Shaping a minibinder against a Verrucomicrobiota HIT domain-containing protein

The chemical problem at this site was to cover an uneven apolar surface while satisfying the hydrogen bonds of an exposed strand and accommodating the charged groups nearby. The target was a HIT domain-containing protein from Verrucomicrobiota, possibly just one domain of it, and the binder was a 63-residue miniprotein. Every structure and every effect on binding described here was computed, not measured.

Target sequence: MNELGGWLESLWAPWRIEYLERERKVDFLREAAEATNDSEHFVVCRRKNAFLMMNLYPYAPGHLMVVPYRRVSRLAELASGEKLELVDLASYAERLLEEVVNAEGFNIGWNVGAAAGAGVTDYLHLHIVPRWSGDHNFMTVLGGARVIPAGLTPLYEKLRAATERISFSA

Starting binder: MTPEEAFQEAKRIAERMVERMRSLGFVARVVVVNGDEELDEFLRTMNPNPILQIVVRNDKDLR

Modelled complex:
Amino acid sequence: MNELGGWLESLWAPWRIEYLERERKVDFLREAAEATNDSEHFVVCRRKNAFLMMNLYPYAPGHLMVVPYRRVSRLAELASGEKLELVDLASYAERLLEEVVNAEGFNIGWNVGAAAGAGVTDYLHLHIVPRWSGDHNFMTVLGGARVIPAGLTPLYEKLRAATERISFSA
Amino acid sequence: MTPEEAFQEAKRIAERMVERMRSLGFVARVVVVNGDEELDEFLRTMNPNPILQIVVRNDKDLR
């Protein structure tokens, strides 16, 4: 059942796959990209080539994703301007999370391919996971227990309000 | 570490996170679910729950 990889990935991946099941969830990243109502899709802000949204299946409170509008599966498929904007949005996400959840650090990166634990393998999305001193790395839960944030609306509302105070360009 | 010890440690982690979220002004709580069926039921009924919840799944029945 859990053959390889870290036990943290084993503890998170099975339930995340269940909630990403194709029959009940179409392509939530594409739906968010095409949405006309950002709040229904937890989109925090939009730029020319990419947008910032909350992860619906977060590893920690405030887990955000930067998603390019073009659906690509590999980093080499992105144009240089797209790559720059993804990183700029990640930097913006850091500032929003510092304000809203007093984040003290971040794990930022991609899961490319199923072997890396990607639940959606054909659409790159950059993860920004906030961290705090003494949080004991949500990712290190051992044995038969998991910690799963839920009830995302209050956090979304604070993030949207923060975008009104914190400029992307500053 | 035994499964019970792992569960208690996960609860402590969740409690500290809830304390942090409350200090930031969120209404938050820890929720314990026993096994996959209770987790699935919780997730089906949590929307439109406006409260930030840190769910701790007790998997000691995983066999």

In the starting model, the binder's second strand paired with the target's backbone at Arg146, Ile148 and Ala150. Its first helix and the following loop lay across the target's Pro61, Val101, Trp132 and Pro154. A script chose substitutions in the binder, and each candidate was compared with the reference, the best design up to that point.

For Met1→Tyr/Leu52→Asn/Arg57→Gln, the computed verdict was weaker binding, and the starting design remained the reference. Met1 had rested on the target's Leu142, Leu52 had grazed its Ala150 and Pro154, and Arg57 had paired through the backbone with its Arg146. The candidate could not be placed reliably, so there were no new contacts to interpret.

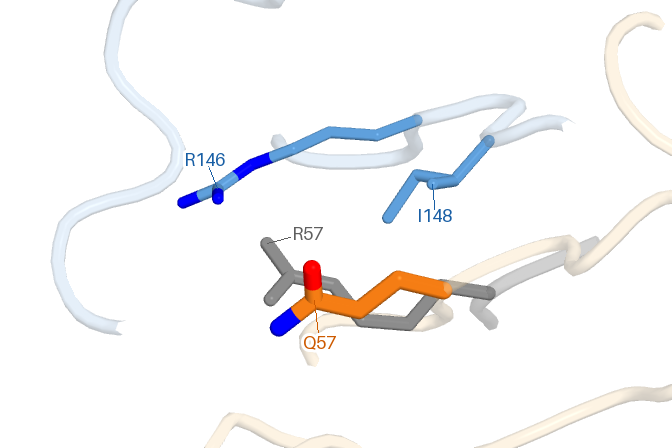
Arg57→Gln beside the target's Arg146 and Ile148, with the old side chain gray, the new one orange and target residues blue. These views use one predicted model apiece and draw its polar contacts as dashes; some don't hold up in repeat predictions, and the text doesn't count them.

The Phe7→Met/Gln53→Tyr/Arg57→Tyr variant seemed, by prediction, to bind more strongly, and became the reference. Met7 settled against the target's Ala145, which phenylalanine had only brushed. Both tyrosines kept the strand's backbone hydrogen bonds, while Tyr53 added packing on the target's Ala150 and Tyr57 reached across its Arg146 to Ile148. Removing Arg57 also separated two positive charges. Better cover and less repulsion plausibly outweighed some contacts lost elsewhere, though no substitution could be credited alone.

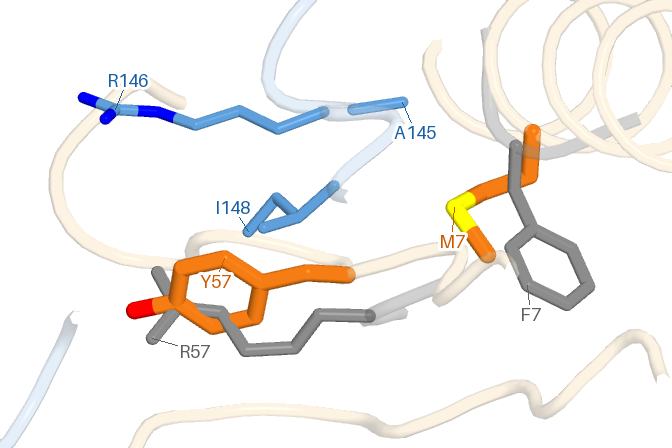
Arg57→Tyr and Phe7→Met with the target's Ala145, Arg146 and Ile148.

Swapping in Ile13→Lys/Leu24→Met/Leu52→Phe left a weaker predicted binder, which was dropped. Lys13 gave up packing on the target's Phe138 and Val147 for a hydrogen bond to its His136 backbone. Met24 extended from the target's Val101 to Asn102, and Phe52 reached its Pro61 and Pro149. Putting a charge in place of an apolar contact may have cost more than these additions returned.

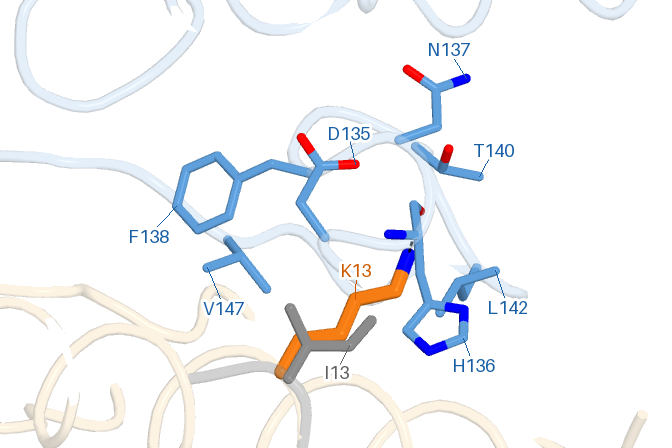
Ile13→Lys near the target's His136, Phe138 and Val147.

With Arg20→Tyr alone, the binder's modelled hold loosened, and the reference stood. Arginine had lain against the target's Trp132. Tyrosine did too, and added hydrogen bonds to that tryptophan and the target's Val101 backbone, but the binder's Met17 lost contact with Trp132. The rigid ring may have disturbed its neighbour's packing, while the new hydrogen bonds may merely have replaced bonds to water.

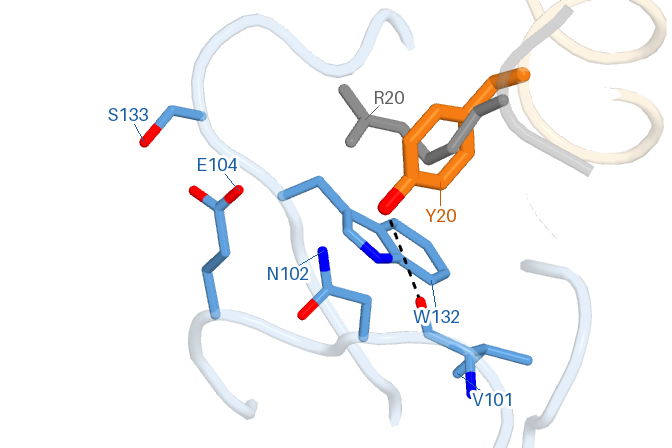
Arg20→Tyr beside the target's Val101 and Trp132.

The prediction for Arg16→Lys/Leu43→Phe/Val55→Asn was much weaker binding, and the candidate was set aside. No dependable placement emerged. Arg16 had leaned on the target's His136, Leu43 had been marginal, and Val55 had both paired with and packed against the target's Ile148. Asparagine is polar and a poorer strand former than valine, making it a reasonable but unproven suspect.

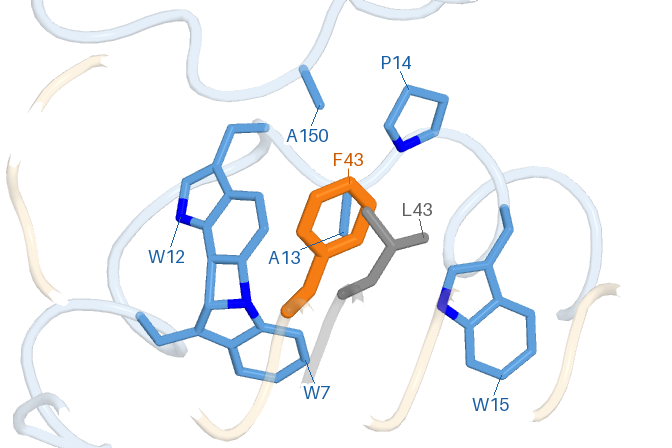
Leu43→Phe, laid onto the earlier design's pose, with the target's Trp12, Trp15 and Ala150.

The Met7→Tyr/Arg20→Trp/Arg44→Lys variant appeared to bind less strongly in the calculation and was not kept. Tyr7 retained only a glancing contact with the target's Ala145, and position 44 stayed off the interface. Trp20 packed on the target's Trp132, but the binder's Met17 again left that residue, now meeting the target's Val147. The repetition suggested that a ring at position 20 competed with Met17.

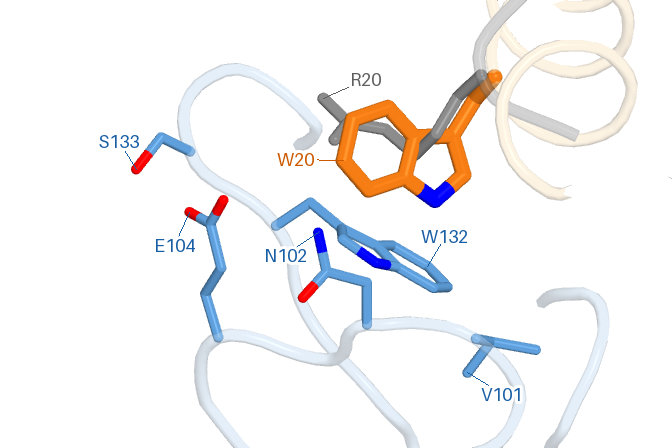
Arg20→Trp near the target's Val101, Glu104 and Trp132.

Introducing Phe26→Glu/Thr45→Leu/Ile51→Asn gave a far weaker predicted binder, with no trustworthy model of the complex, and it was discarded. Thr45 had made no lasting contact and Ile51 only slight ones, whereas Phe26 had covered the target's Pro154, Leu155 and Lys158. Replacing that ring with a carboxylate, costly to strip of water, was the likeliest cause.

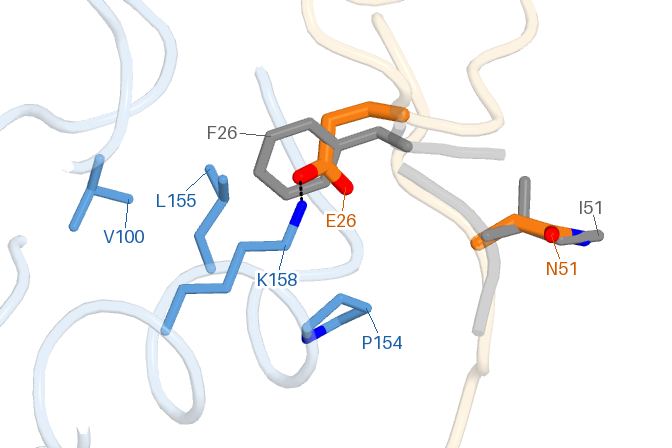
Phe26→Glu and Ile51→Asn near the target's Val100, Pro154, Leu155 and Lys158.

With Pro48→Lys/Asn49→Asp/Leu62→Arg in place, the predicted hold tightened, and this candidate became the reference. Asn49 had packed on the target's Thr153, while Pro48 and Leu62 had only skimmed the surface. None of the replacements made a persistent contact. Charged side chains generally suit exposed loops, but the contacts did not explain the gain.

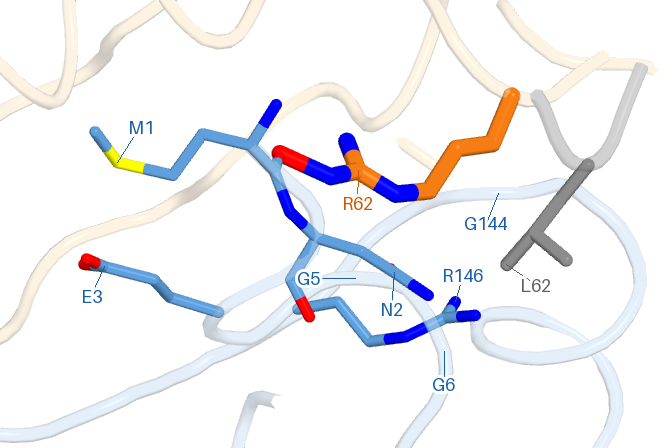
Leu62→Arg with the target's Gly144, Arg146 and N-terminal residues.

For Pro50→Lys, the computed verdict was stronger binding, and the substitution was carried forward. Lysine, like proline, hardly met the target's Pro154. The visible change lay elsewhere, where the binder's Asp59 gained packing against the target's Arg146. Releasing proline's backbone constraint or adding a positive charge might have helped, but neither was established.

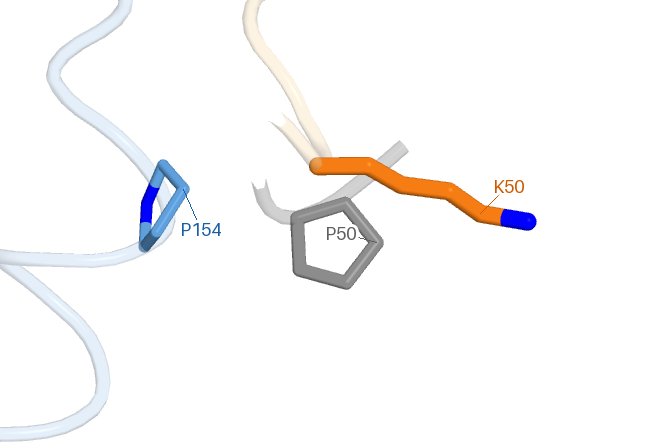
Pro50→Lys beside the target's Pro154.

The Met7→Val/Ser23→Gly/Val55→Ile variant seemed to match the reference in predicted strength and did not replace it. Ile55 kept its backbone pairing and spread its packing from the target's Ile148 to Ala150. The shorter Val7 scarcely reached the target's Ala145, the binder's Asp59 lost its packing on Arg146, and position 23 remained uninvolved. Gains and losses may have cancelled.

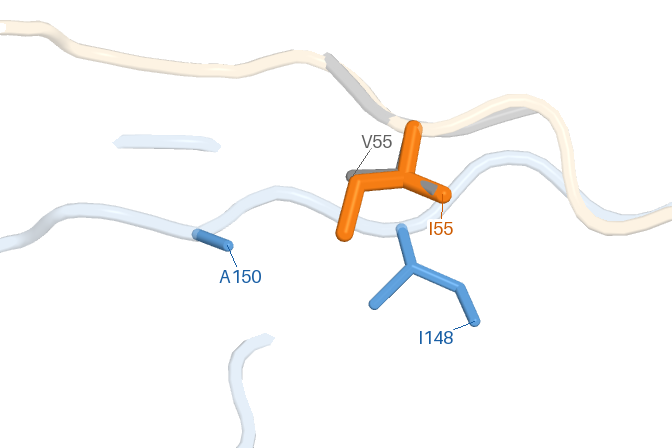
Val55→Ile with the target's Ile148 and Ala150.

Swapping in Ala6→Leu/Arg44→Gln/Tyr53→Phe greatly weakened predicted binding, so the reference was unchanged. Phe53 reproduced tyrosine's contacts with the target's Ala150, and Gln44 stayed clear. Leu6 still touched the target's Gly143 but lost Leu142, and the binder's Met7 and Glu9 lost packing nearby. Leucine may have wedged the helix away, although the missing tyrosine hydroxyl could also have mattered. A new salt bridge from the binder's Asp40 to the target's Arg16 did not compensate.

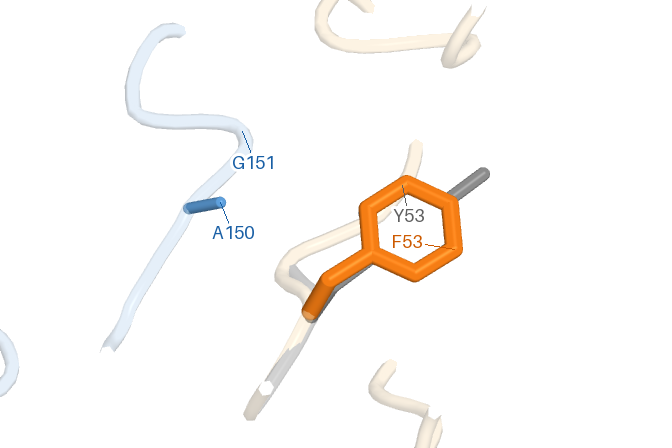
Tyr53→Phe beside the target's Ala150 and Gly151.

With Thr45→Arg, the expected hold stayed about the same, and threonine was retained. Neither side chain engaged the target steadily. The binder's first helix traded contacts with the target's Leu142 and Phe138 for others with Met139 and Thr140, apparently an even exchange.

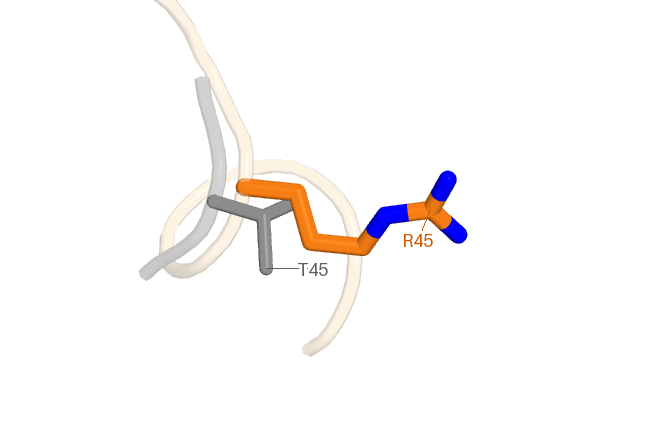
Thr45→Arg, with no target residue close enough to be drawn.

Asp40→Pro drew a prediction of weaker binding and was rejected. Asp40 had formed a salt bridge with the target's Arg22, though close to its like-charged Glu23, and proline made no stable contact. The binder shifted, its Lys50 finding a salt bridge with the target's Glu157 while its Val55 lost packing on Ile148. Proline lacks the amide hydrogen used in helical bonding, so distortion of the second helix may have added to the loss.

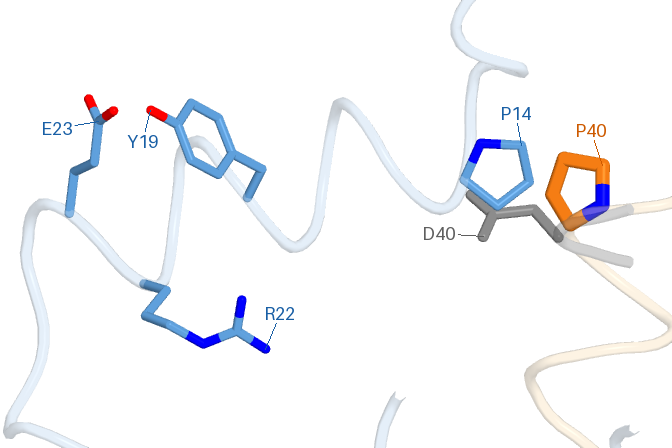
Asp40→Pro near the target's Tyr19, Arg22 and Glu23.

The Asn47→Asp/Ile54→Met/Val55→Ile variant appeared stronger in the calculation and became the reference. Where Ile54 had packed only on the target's Pro149, the longer, flexible methionine also reached Pro61 and Val147. Ile55 again covered the target's Ile148 and Ala150, while Asp47 stayed off the interface. The first helix moved much as it had with Thr45→Arg, so fuller packing along the strand was the more plausible explanation, without singling out either residue.

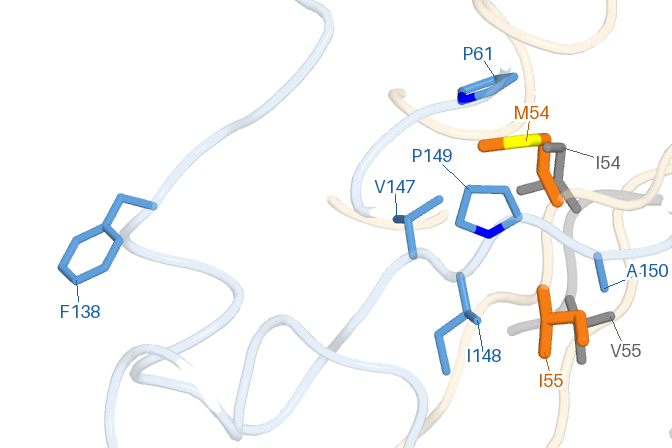
Val55→Ile and Ile54→Met with the target's Pro61 and its strand from Val147 to Ala150.

Exchanging Ile13→Val left predicted binding essentially level, and isoleucine stayed. It had packed on the target's Asp135, His136 and Asn137, whereas valine only grazed that region. The binder's Lys48 meanwhile gained hydrogen bonding to the target's Thr153. Either that offset the loss, or close packing at position 13 was not essential.

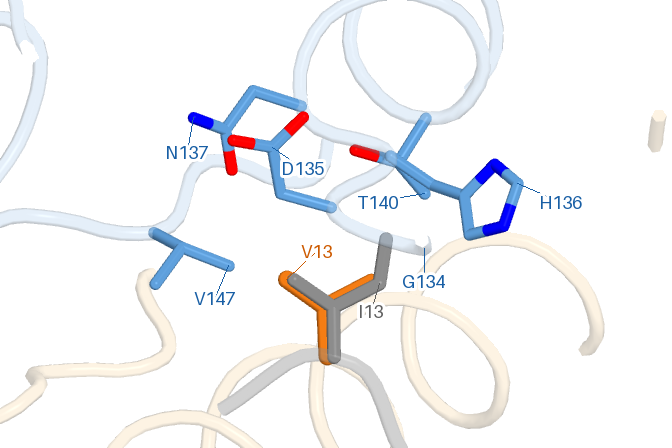
Ile13→Val near the target's Asp135, His136, Asn137 and Val147.

With Arg20→Met/Phe26→Gly/Tyr53→Leu, the modelled hold loosened sharply, and the candidate was abandoned. It could not be positioned with confidence. Arg20 had lain on the target's Trp132, Tyr53 on its Ala150, and Phe26 across its Val101, Pro154, Leu155 and Lys158. Glycine could supply none of that last cover, which again implicated Phe26 without isolating it.

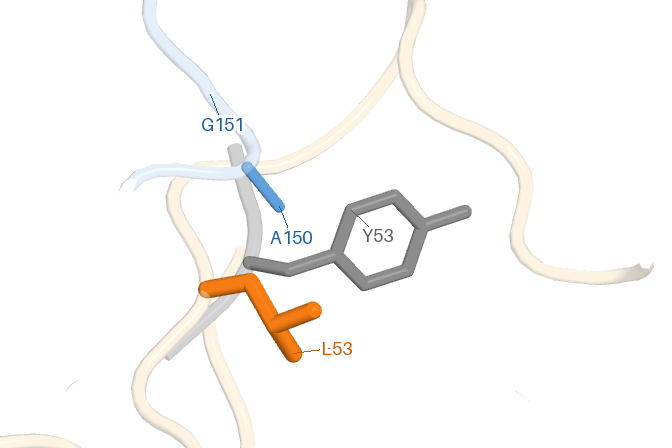
Tyr53→Leu beside the target's Ala150 and Gly151.

For Ala6→Val/Lys50→Glu/Tyr57→Arg, the computed verdict was weaker binding, and the reference stood. Arg57 kept the backbone pairing but lost the target's Ile148 and again brought a positive charge beside its Arg146. Val6 left the target's Thr140 for Leu142 and Ala145, while the binder's Met1 and Met7 lost their packing. Glu50 remained peripheral. Both repulsion and crowding of the helix were plausible costs.

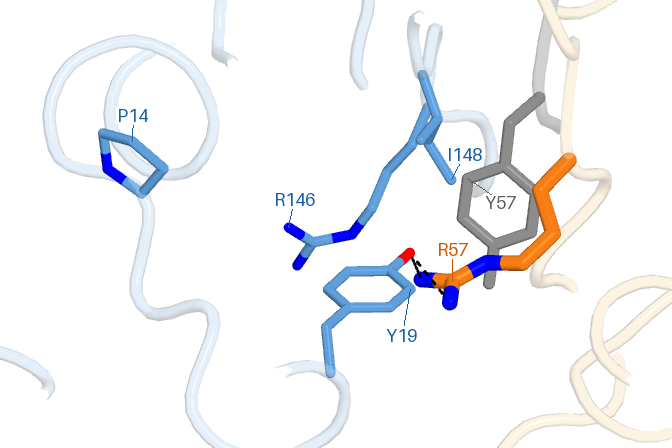
Tyr57→Arg with the target's Arg146 and Ile148.

The Ile13→Met/Ala14→Leu/Leu52→Phe variant seemed far weaker by prediction and was not adopted. Met13 shifted toward the target's Phe138, Leu14 pressed on its Val147, and Phe52 again reached its Pro61 and Pro149. The binder's Met1 and Ala6 lost contact with the target's Thr140. Three larger side chains may have overfilled a region already occupied by the binder's Met17 and Met54.

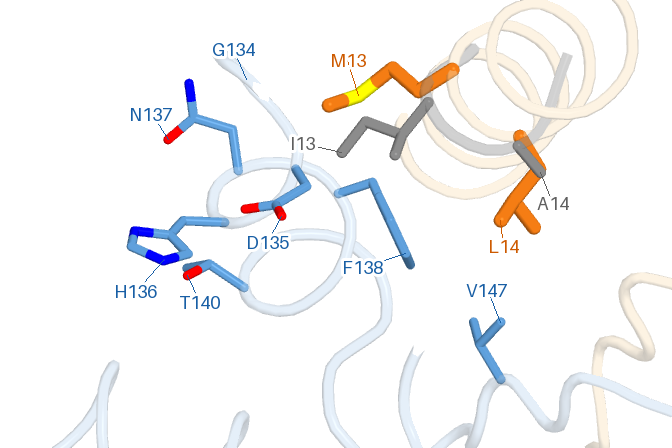
Ile13→Met and Ala14→Leu near the target's Asn137, Phe138 and Val147.

The best design overall was therefore the reference established by Asn47→Asp/Ile54→Met/Val55→Ile, which also carried Phe7→Met/Gln53→Tyr/Arg57→Tyr, Pro48→Lys/Asn49→Asp/Leu62→Arg and Pro50→Lys. It was predicted to bind far better than the starting design, with a confidently modelled interface.

Final binder: MTPEEAMQEAKRIAERMVERMRSLGFVARVVVVNGDEELDEFLRTMDKDKILYMIVYNDKDRR

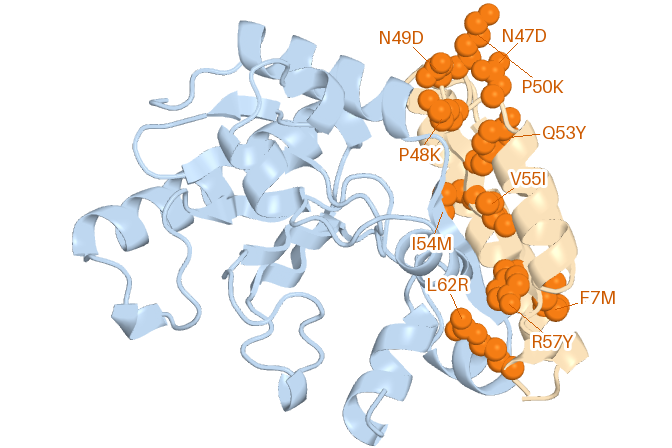
The final complex, with the target pale blue, the binder pale orange and side chains that differ from the start as orange spheres.

Taken together, the predictions favored a binder strand paired with the target's Arg146, Ile148 and Ala150 and covered with apolar or aromatic side chains: Tyr53, Met54, Ile55 and Tyr57. Beside the target's Arg146, they preferred a neutral ring at binder position 57, with Asp59 supplying a salt bridge. The binder's Met17, Met21 and flexible Arg20 covered the target's Trp132, and its Leu24 and aromatic Phe26 covered the patch around Val101, Pro154 and Leu155. The first helix fared best with a small residue at position 6, methionine at 7 and isoleucine or valine at 13, while the exposed loop from 48 to 50 did well with charged residues in place of prolines.

The predictions disfavored rings at binder position 20 and proline at 40. Less certainly, because the substitutions came in groups, they also disfavored removing Phe26, a polar residue at 55, a positive charge at 57, and extra bulk at 6, 14 or 52. Added contacts were not enough in themselves, and the favored designs largely kept the central packing and strand pairing they already had.